The site on this putative ester cyclase posed a mixed chemical problem. Much of it consisted of loops in which exposed backbone and nonpolar side chains lay close to charged groups, so an antibody Fv had to cover greasy surface while offering partners to the polar atoms it screened from water. All structures and changes in binding were predictions, not measurements.

Target sequence: MSEELKAAAARMPTEVFNQGRLEVIDEVVHPDFVDHGTPWEGISNDREGLKAMVGAIRRAFPDLENTVNHVVAEGDLVAQHVTTRGTMLGELAGMPPTGKQATWDAMHLVRFRDGQIAEHWVVVDQLGMFQQLGFVQMSGQPQPA

Starting Fv: VH: QVQLQESGPGLVKPSETLSLTCTVSGFSLTKFALHWVRQAPGKGLEWLGVILPFGTTYYNTPFTSRLTISVDTSKNQFSLKLSSVTAADTAVYYCARYHEFSEEHWGQGTLVTVSS VL: EIVLTQSPDFQSVTPKEKVTITCRASQSVSDNLHWYQQKPDQSPKLLIKHASELESGIPSRFSGSGSGTDFTLTINSLEAEDAATYYCQQSGGEDWTFGQGTKLEIK

Backbone model:
Amino acid sequence: MSEELKAAAARMPTEVFNQGRLEVIDEVVHPDFVDHGTPWEGISNDREGLKAMVGAIRRAFPDLENTVNHVVAEGDLVAQHVTTRGTMLGELAGMPPTGKQATWDAMHLVRFRDGQIAEHWVVVDQLGMFQQLGFVQMSGQPQPA
Amino acid sequence: QVQLQESGPGLVKPSETLSLTCTVSGFSLTKFALHWVRQAPGKGLEWLGVILPFGTTYYNTPFTSRLTISVDTSKNQFSLKLSSVTAADTAVYYCARYHEFSEEHWGQGTLVTVSS
Amino acid sequence: EIVLTQSPDFQSVTPKEKVTITCRASQSVSDNLHWYQQKPDQSPKLLIKHASELESGIPSRFSGSGSGTDFTLTINSLEAEDAATYYCQQSGGEDWTFGQGTKLEIK
Repeated sequence: MSEELKAAAARMPTEVFNQGRLEVIDEVVHPDFVDHGTPWEGISNDREGLKAMVGAIRRAFPDLENTVNHVVAEGDLVAQHVTTRGTMLGELAGMPPTGKQATWDAMHLVRFRDGQIAEHWVVVDQLGMFQQLGFVQMSGQPQPA
Repeated sequence: QVQLQESGPGLVKPSETLSLTCTVSGFSLTKFALHWVRQAPGKGLEWLGVILPFGTTYYNTPFTSRLTISVDTSKNQFSLKLSSVTAADTAVYYCARYHEFSEEHWGQGTLVTVSS
Repeated sequence: EIVLTQSPDFQSVTPKEKVTITCRASQSVSDNLHWYQQKPDQSPKLLIKHASELESGIPSRFSGSGSGTDFTLTINSLEAEDAATYYCQQSGGEDWTFGQGTKLEIK
């Protein structure tokens, strides 16, 4: 039971994100899926919005690589600790690519229903990612060249 | 309704600074990348640069020494300054809001002529 | 800098014909290639984003294809209102660039 759910959850960072197999979303994600995470402006919180977000991230980071570090499950919940690495070689949300490499961590939590991912929550080291990409500067840090 | 409108002087003398303002409505300036694009008469489009959420700017390489893009959230405006202009800077200047998941919006453009 | 070269520069066309415009990038932009229409005295209007995604409100006679370095805009049955200049634009590099434009006129 929990090993099956862990295996299903892991297909998102690996098969979908790393390999670009968007059809896997129709296999592992429930038709009534709701994303409680961070919707970008104009992206819906459903299964189609998930496909759009994956497409945008892969377009921005064509060398994207997720590493699943830790996976835990309890009942119908699976949590994954994922490290992502990529080089920004395409646009992201209207922002030009910077050519910079970034590595960031995220914690993903999903709830299963009928053997498919029905809900998703995420916490991303977004500030660390944006600083590495040159989008944000903290007080006392130099401007990107 | 999302709207963008360019304004500024239509005539600028050579060697002076071209200064334009884009006034926006219908969206928050701080949530979008905001772009400037120009078009010389009878010529194609040229991207000038962008100001990002949080205020970071990127300028097209030929313009890095002359171009400043800034935002004033209290006035719902973002601005372009291009220093040391020549006749080659004569163009229609457009401001634009681009986001790959939101509708793209452009201002109507304003002609700036660089002439003595 | 990624240079976009369009072909043809100019074409005089008859209504109802199929029109093809090409855009070649000097290096790969993956699918970060977009098509704009511009009519005289108007702002550019986005038609196609990411090589093949039709923008909301754009007629289905417009379509786009390609990836990497070679891209095509197709108008499957030209209408009189399609007389305009067409630009490709890439967002795959740090400096965004436009093609030189393709002007379509009605015969």

Numbering runs sequentially along each chain. Antibody residues are marked VH or VL, and unmarked residues belong to the target. Each variant was made from, and compared with, the best design so far, called the template.

## Variant 1: VH 50 and 52

Together, VH Val50→Met and VH Leu52→Met gave a large predicted loss. The valine had rested on target Pro96, and the leucine on Met95 and Phe135. Longer side chains may have crowded this surface, but the complex could not be modelled reliably, and neither swap could be blamed individually.

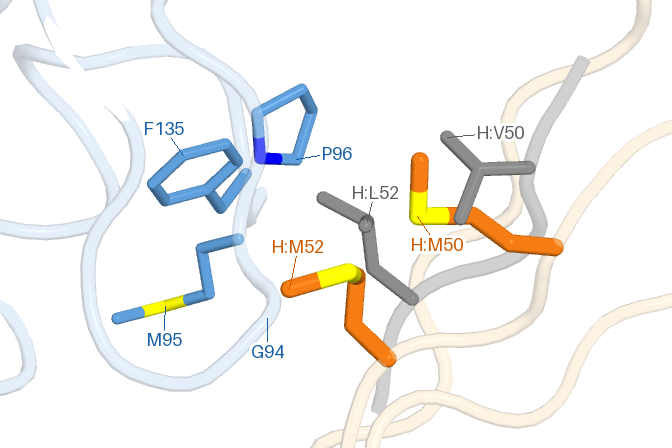
VH Val50→Met and VH Leu52→Met, with old side chains in gray, new ones in orange, and target Gly94, Met95, Pro96 and Phe135 in blue. Only one of the repeated predictions is pictured each time, with dashes for its possible hydrogen bonds; only those that persist from model to model count as bonds in the text.

## Variant 2: VH 102

VH Ser102→Leu was predicted to strengthen binding. Serine had only grazed target Glu41 and Gly42, whereas leucine lay against both. Its larger nonpolar side chain probably covered the glutamate's methylene groups and the backbone left open by glycine. This variant became the template.

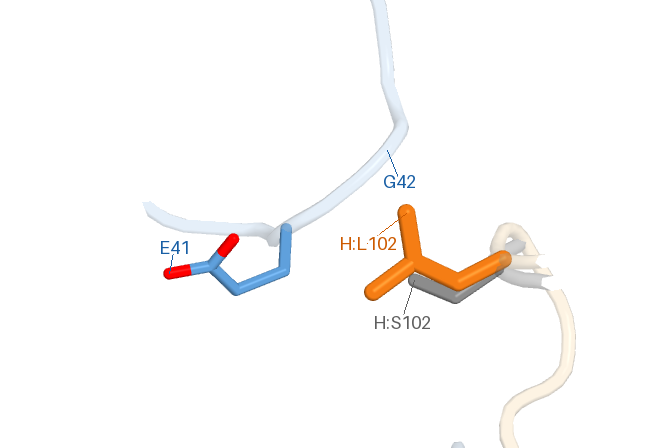
VH Ser102→Leu beside target Glu41 and Gly42.

## Variant 3: VL 32

VL Asn32→Phe left predicted binding essentially unchanged. The ring kept asparagine's contact with target Arg59 and also reached Gly90 and Glu91, while VH His99 lost touch with Glu41. Wider coverage brought no net benefit, and the swap was not kept.

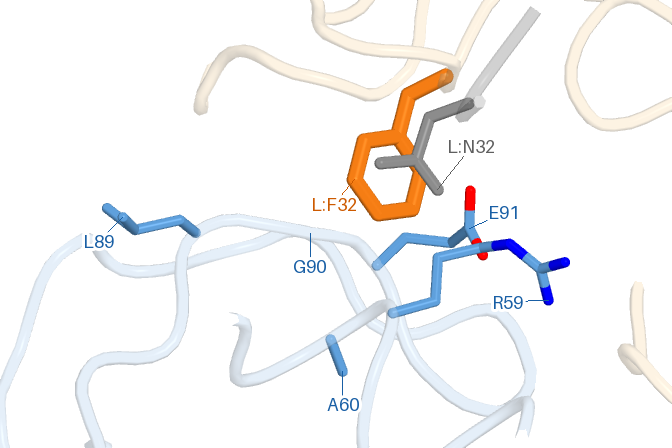
VL Asn32→Phe near target Arg59, Gly90 and Glu91.

## Variant 4: VH 99 and 102

Pairing VH His99→Ser with VH Leu102→Gln was predicted to be severely damaging. Histidine had touched target Glu41 and Ala93, and leucine Glu41 and Gly42. Shrinking one side chain and making the other polar may have loosened this packing, although no dependable structure emerged to show it.

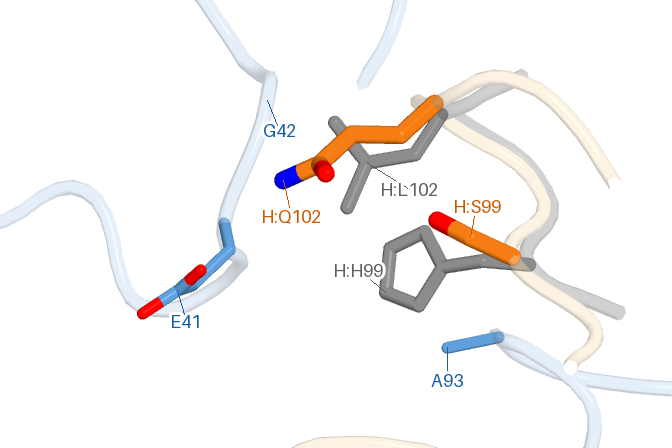
VH His99→Ser and VH Leu102→Gln with target Glu41, Gly42 and Ala93.

## Variant 5: VH 32 and 102

VH Phe32→Pro with VH Leu102→Glu was predicted to weaken binding greatly. The phenylalanine had only brushed target Glu41, which the leucine covered along with Gly42. The new contacts were too uncertain to describe. Proline might have distorted CDR-H1, or the added carboxylate might have repelled Glu41.

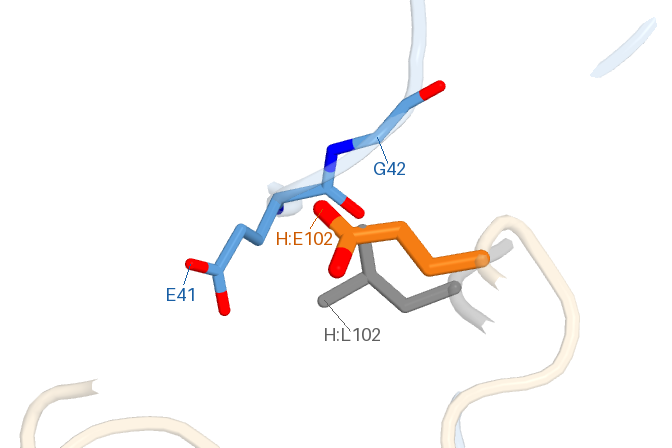
VH Leu102→Glu next to target Glu41 and Gly42.

## Variant 6: VH 52 and VL 96

VH Leu52→Gly combined with VL Trp96→Arg produced a predicted gain. Glycine gave up leucine's packing on target Met95 and Phe135, retaining only a faint touch on Met95. Arginine traded tryptophan's coverage of Glu91, Gly94 and Pro96 for a salt bridge to Glu91.

Elsewhere, VH Tyr58 settled against Met95 and Pro96, VH Glu100 met Leu92 but lost its salt bridge to Arg59, and VL His50 lost its hydrogen bond to Glu91. This comparison could not divide the credit between the swaps, and both entered the template.

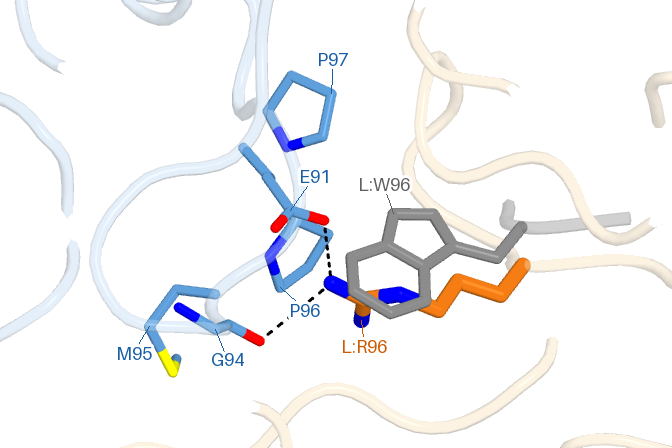
VL Trp96→Arg near target Glu91, Gly94 and Pro96.

## Variant 7: VH 102 and VL 50

A large predicted loss followed VH Leu102→Arg with VL His50→Glu. Arginine preserved leucine's contacts and added a salt bridge to target Glu41. The glutamate, however, replaced histidine's contact with Arg59 by a negative charge close to Glu91, and the bridge from VL Asp31 to Arg59 disappeared. Repulsion plausibly outweighed the new ion pair, though neither swap was tested alone.

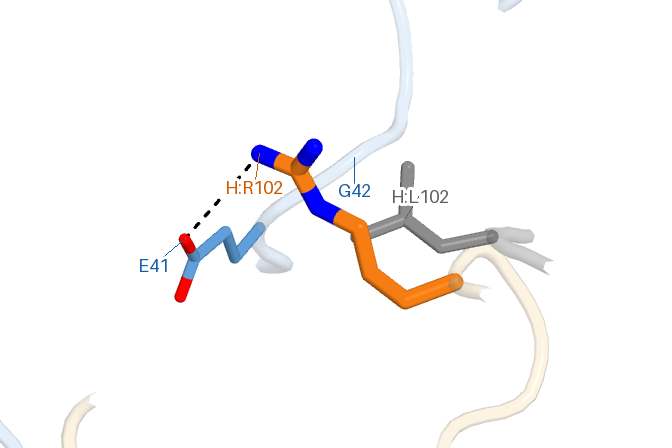
VH Leu102→Arg beside target Glu41 and Gly42.

## Variant 8: VL 96

The reversal VL Arg96→Trp was predicted to be advantageous. The salt bridge to target Glu91 gave way to ring contacts with Gly94 and Pro96. VH Trp47 returned to Pro96 and VL His50 regained its hydrogen bond to Glu91, although VH Tyr58 left Met95. A broad indole apparently suited this glycine and proline surface better than a flexible cation.

This variant became the template. It differed from variant 2 only by VH Gly52, which pointed to glycine as the source of the earlier gain, perhaps through extra room or backbone freedom.

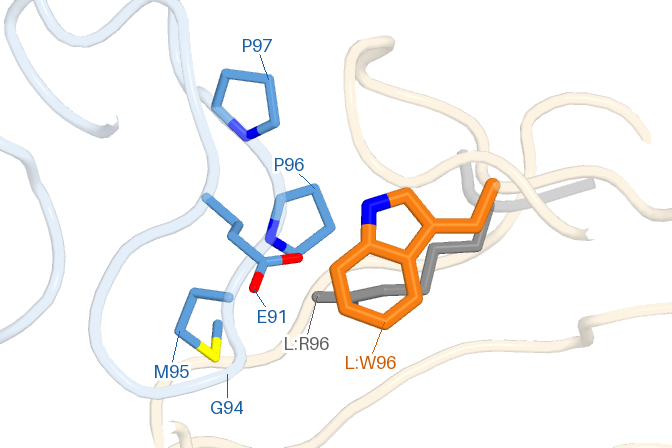
VL Arg96→Trp with target Glu91, Gly94 and Pro96.

## Variant 9: VH 58

VH Tyr58→Phe was predicted to be tolerated, without clear benefit. Tyrosine had lain on target Pro96, and without its hydroxyl the ring also reached Met95 and Thr98. VH Tyr98 gained packing on Glu91 as well. The added contacts did not explain the flat result, and the template stayed as it was.

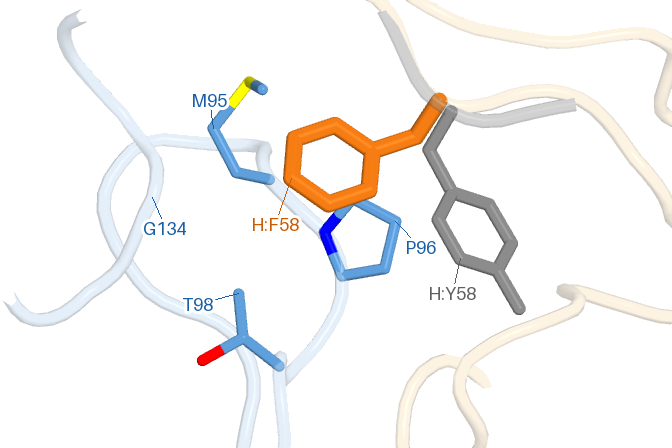
VH Tyr58→Phe near target Met95, Pro96 and Thr98.

## Variant 10: VH 35 and 100

VH His35→Asn plus VH Glu100→Trp was predicted to weaken binding sharply. Histidine had hydrogen-bonded to the target backbone at Gly94, and glutamate at Ala93. Asparagine found no lasting contact, while tryptophan leaned on Ala56 and Glu91. VH Tyr98 also left Gly94, and VL His50 lost its bond to Glu91. Added bulk and the removal of a like charge near Glu91 seemingly could not repay the missing hydrogen bonds.

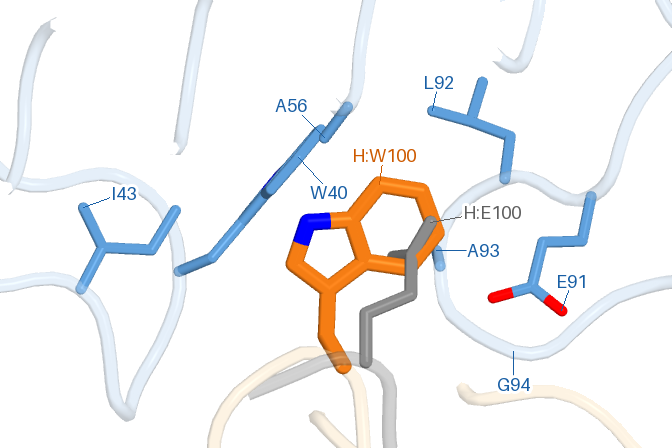
VH Glu100→Trp among target Ala56, Glu91, Ala93 and Gly94.

## Variant 11: VH 58 and 98

VH Tyr58→Phe together with VH Tyr98→Arg was predicted to strengthen binding. The ring at VH 58 extended its reach from target Pro96 to Met95, Thr98 and Phe135. At VH 98, a salt bridge to Glu91 replaced a hydrogen bond to that residue and packing on Gly94. VH Phe32, VH Ala33 and VH His99 gained contact with Glu41, Met95 and Ala93, respectively, while VH Trp47 left Pro96 and VL His50 released Glu91.

Because the phenylalanine alone had been neutral, the gain probably depended on the arginine's complementary charge, by itself or with help from the ring. Both swaps were carried forward.

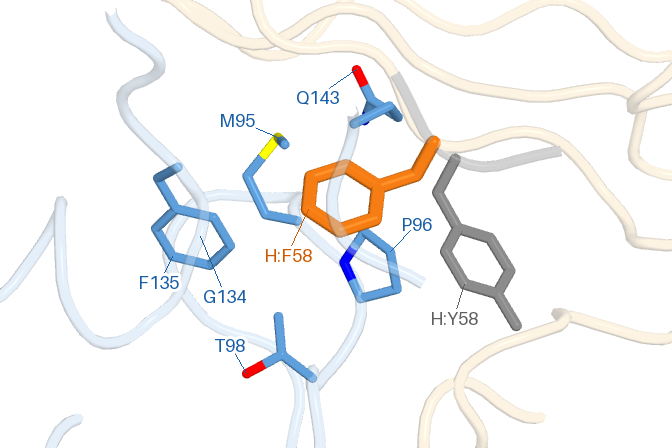
VH Tyr58→Phe with target Met95, Pro96, Thr98 and Phe135.

## Variant 12: VL 94

Predicted binding held steady with VL Glu94→Met. Both side chains rested on target Thr98, suggesting that this contact did not depend on charge. The template kept its glutamate.

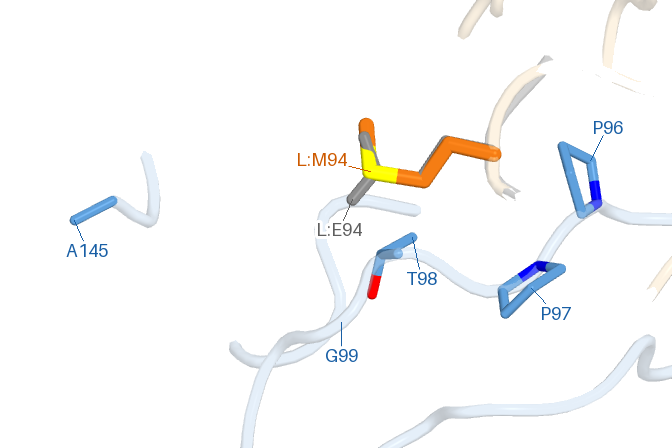
VL Glu94→Met beside target Pro97, Thr98 and Gly99.

## Variant 13: VH 101

VH Phe101→Leu was predicted to be neutral. Leucine retained target Ile43, Ala52 and Ala56, exchanging Trp40 and Gly42 for Met53. Contacts from VH Lys31 and VH Leu102 to Glu41 lapsed, while VH Trp47 and VH Glu100 gained packing. This nonpolar patch appeared not to require an aromatic partner, but the swap was not adopted.

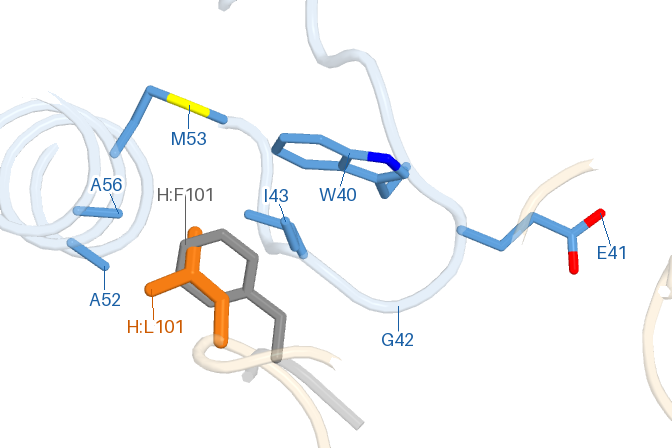
VH Phe101→Leu among target Trp40, Ile43, Ala52, Met53 and Ala56.

## Variant 14: VH 101 and VL 91

VH Phe101→Met with VL Ser91→Gly gave neither a predicted gain nor a loss. Methionine covered the same target residues as leucine had. Glycine surrendered serine's hydrogen bond and packing with Glu91, and VL Trp96 left Gly94. New packing by VH Trp47 on Pro96 and VH Glu100 on Glu91 and Leu92 may have compensated. Neither swap was kept.

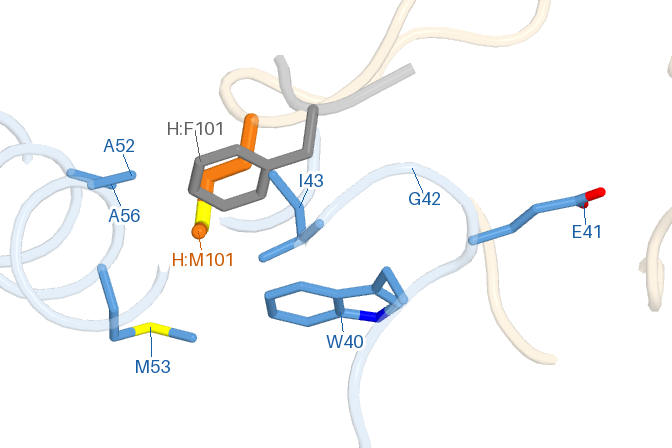
VH Phe101→Met among target Trp40, Ile43, Ala52, Met53 and Ala56.

## Variant 15: VH 99

VH His99→Val was predicted to be tolerated, with binding much as before. Histidine had touched target Trp40 and Ala93, whereas valine had no consistent partner. Its neighbours perhaps made up the difference: VH Arg98 reached Gly94, and VH Glu100 met Ala56 and paired with Arg59. The template retained histidine.

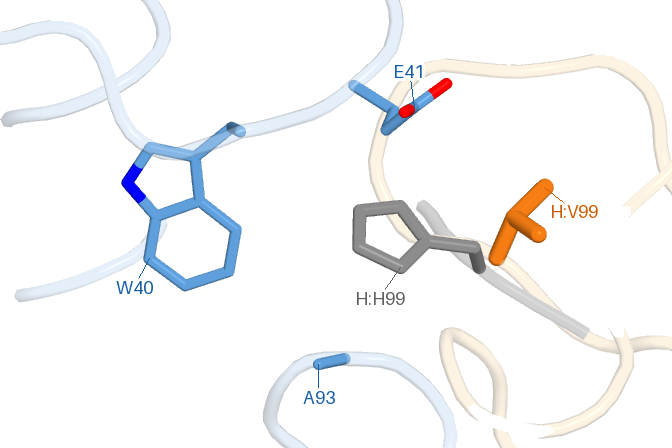
VH His99→Val near target Trp40, Glu41 and Ala93.

## Variant 16: VL 96

On this template, VL Trp96→Arg was predicted to be highly damaging. Arginine formed a salt bridge to target Glu91 and a hydrogen bond to the Gly94 backbone, but forfeited the indole's coverage of Glu91, Gly94, Met95 and Pro96. VH Val50 also lost Met95. Tryptophan's advantage was wider than in variant 8, possibly because VH Arg98 already paired with Glu91 and another cation had little to offer.

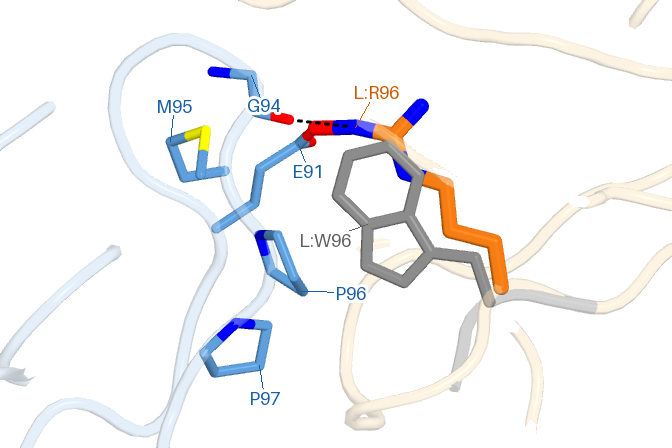
VL Trp96→Arg with target Glu91, Gly94, Met95 and Pro96.

## What the predictions favored

The best design was variant 11, a large predicted gain over the start. It carried VH Leu52→Gly, VH Tyr58→Phe, VH Tyr98→Arg and VH Ser102→Leu, with VL unchanged.

Final Fv: VH: QVQLQESGPGLVKPSETLSLTCTVSGFSLTKFALHWVRQAPGKGLEWLGVIGPFGTTFYNTPFTSRLTISVDTSKNQFSLKLSSVTAADTAVYYCARRHEFLEEHWGQGTLVTVSS VL: EIVLTQSPDFQSVTPKEKVTITCRASQSVSDNLHWYQQKPDQSPKLLIKHASELESGIPSRFSGSGSGTDFTLTINSLEAEDAATYYCQQSGGEDWTFGQGTKLEIK

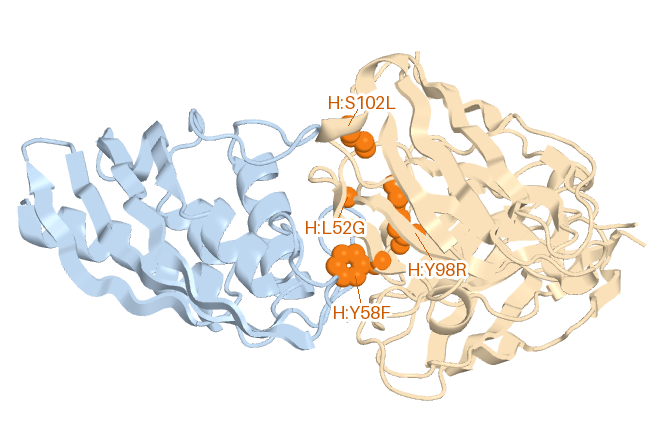
The final complex, with the target in pale blue, the Fv in pale orange and side chains that differ from the start as orange spheres.

The predictions favored aromatic cover for target Met95 and Pro96 from VL Trp96 and a ring at VH 58, together with glycine at VH 52. They also favored a nonpolar leucine at VH 102 against Glu41 and Gly42, and a sizeable hydrophobic side chain at VH 101, where phenylalanine, leucine and methionine all served. In the best model, VH Arg98 paired with Glu91, VH Lys31 with Glu41, and VL Asp31 and VL Glu53 with Arg59, while VH His35 and VH Glu100 hydrogen-bonded to the target backbone. VL 32, VL 91 and VL 94 allowed some latitude, and VH 99 accepted valine.

The clearest swap to avoid was arginine for tryptophan at VL 96. Paired swaps also cautioned, less specifically, against an acid at VL 50, methionines at VH 50 and 52, proline at VH 32, polar replacements for VH Leu102, and loss of the hydrogen bonds to Ala93 and Gly94. A new salt bridge appeared worthwhile only where the surrounding packing and charge balance largely survived.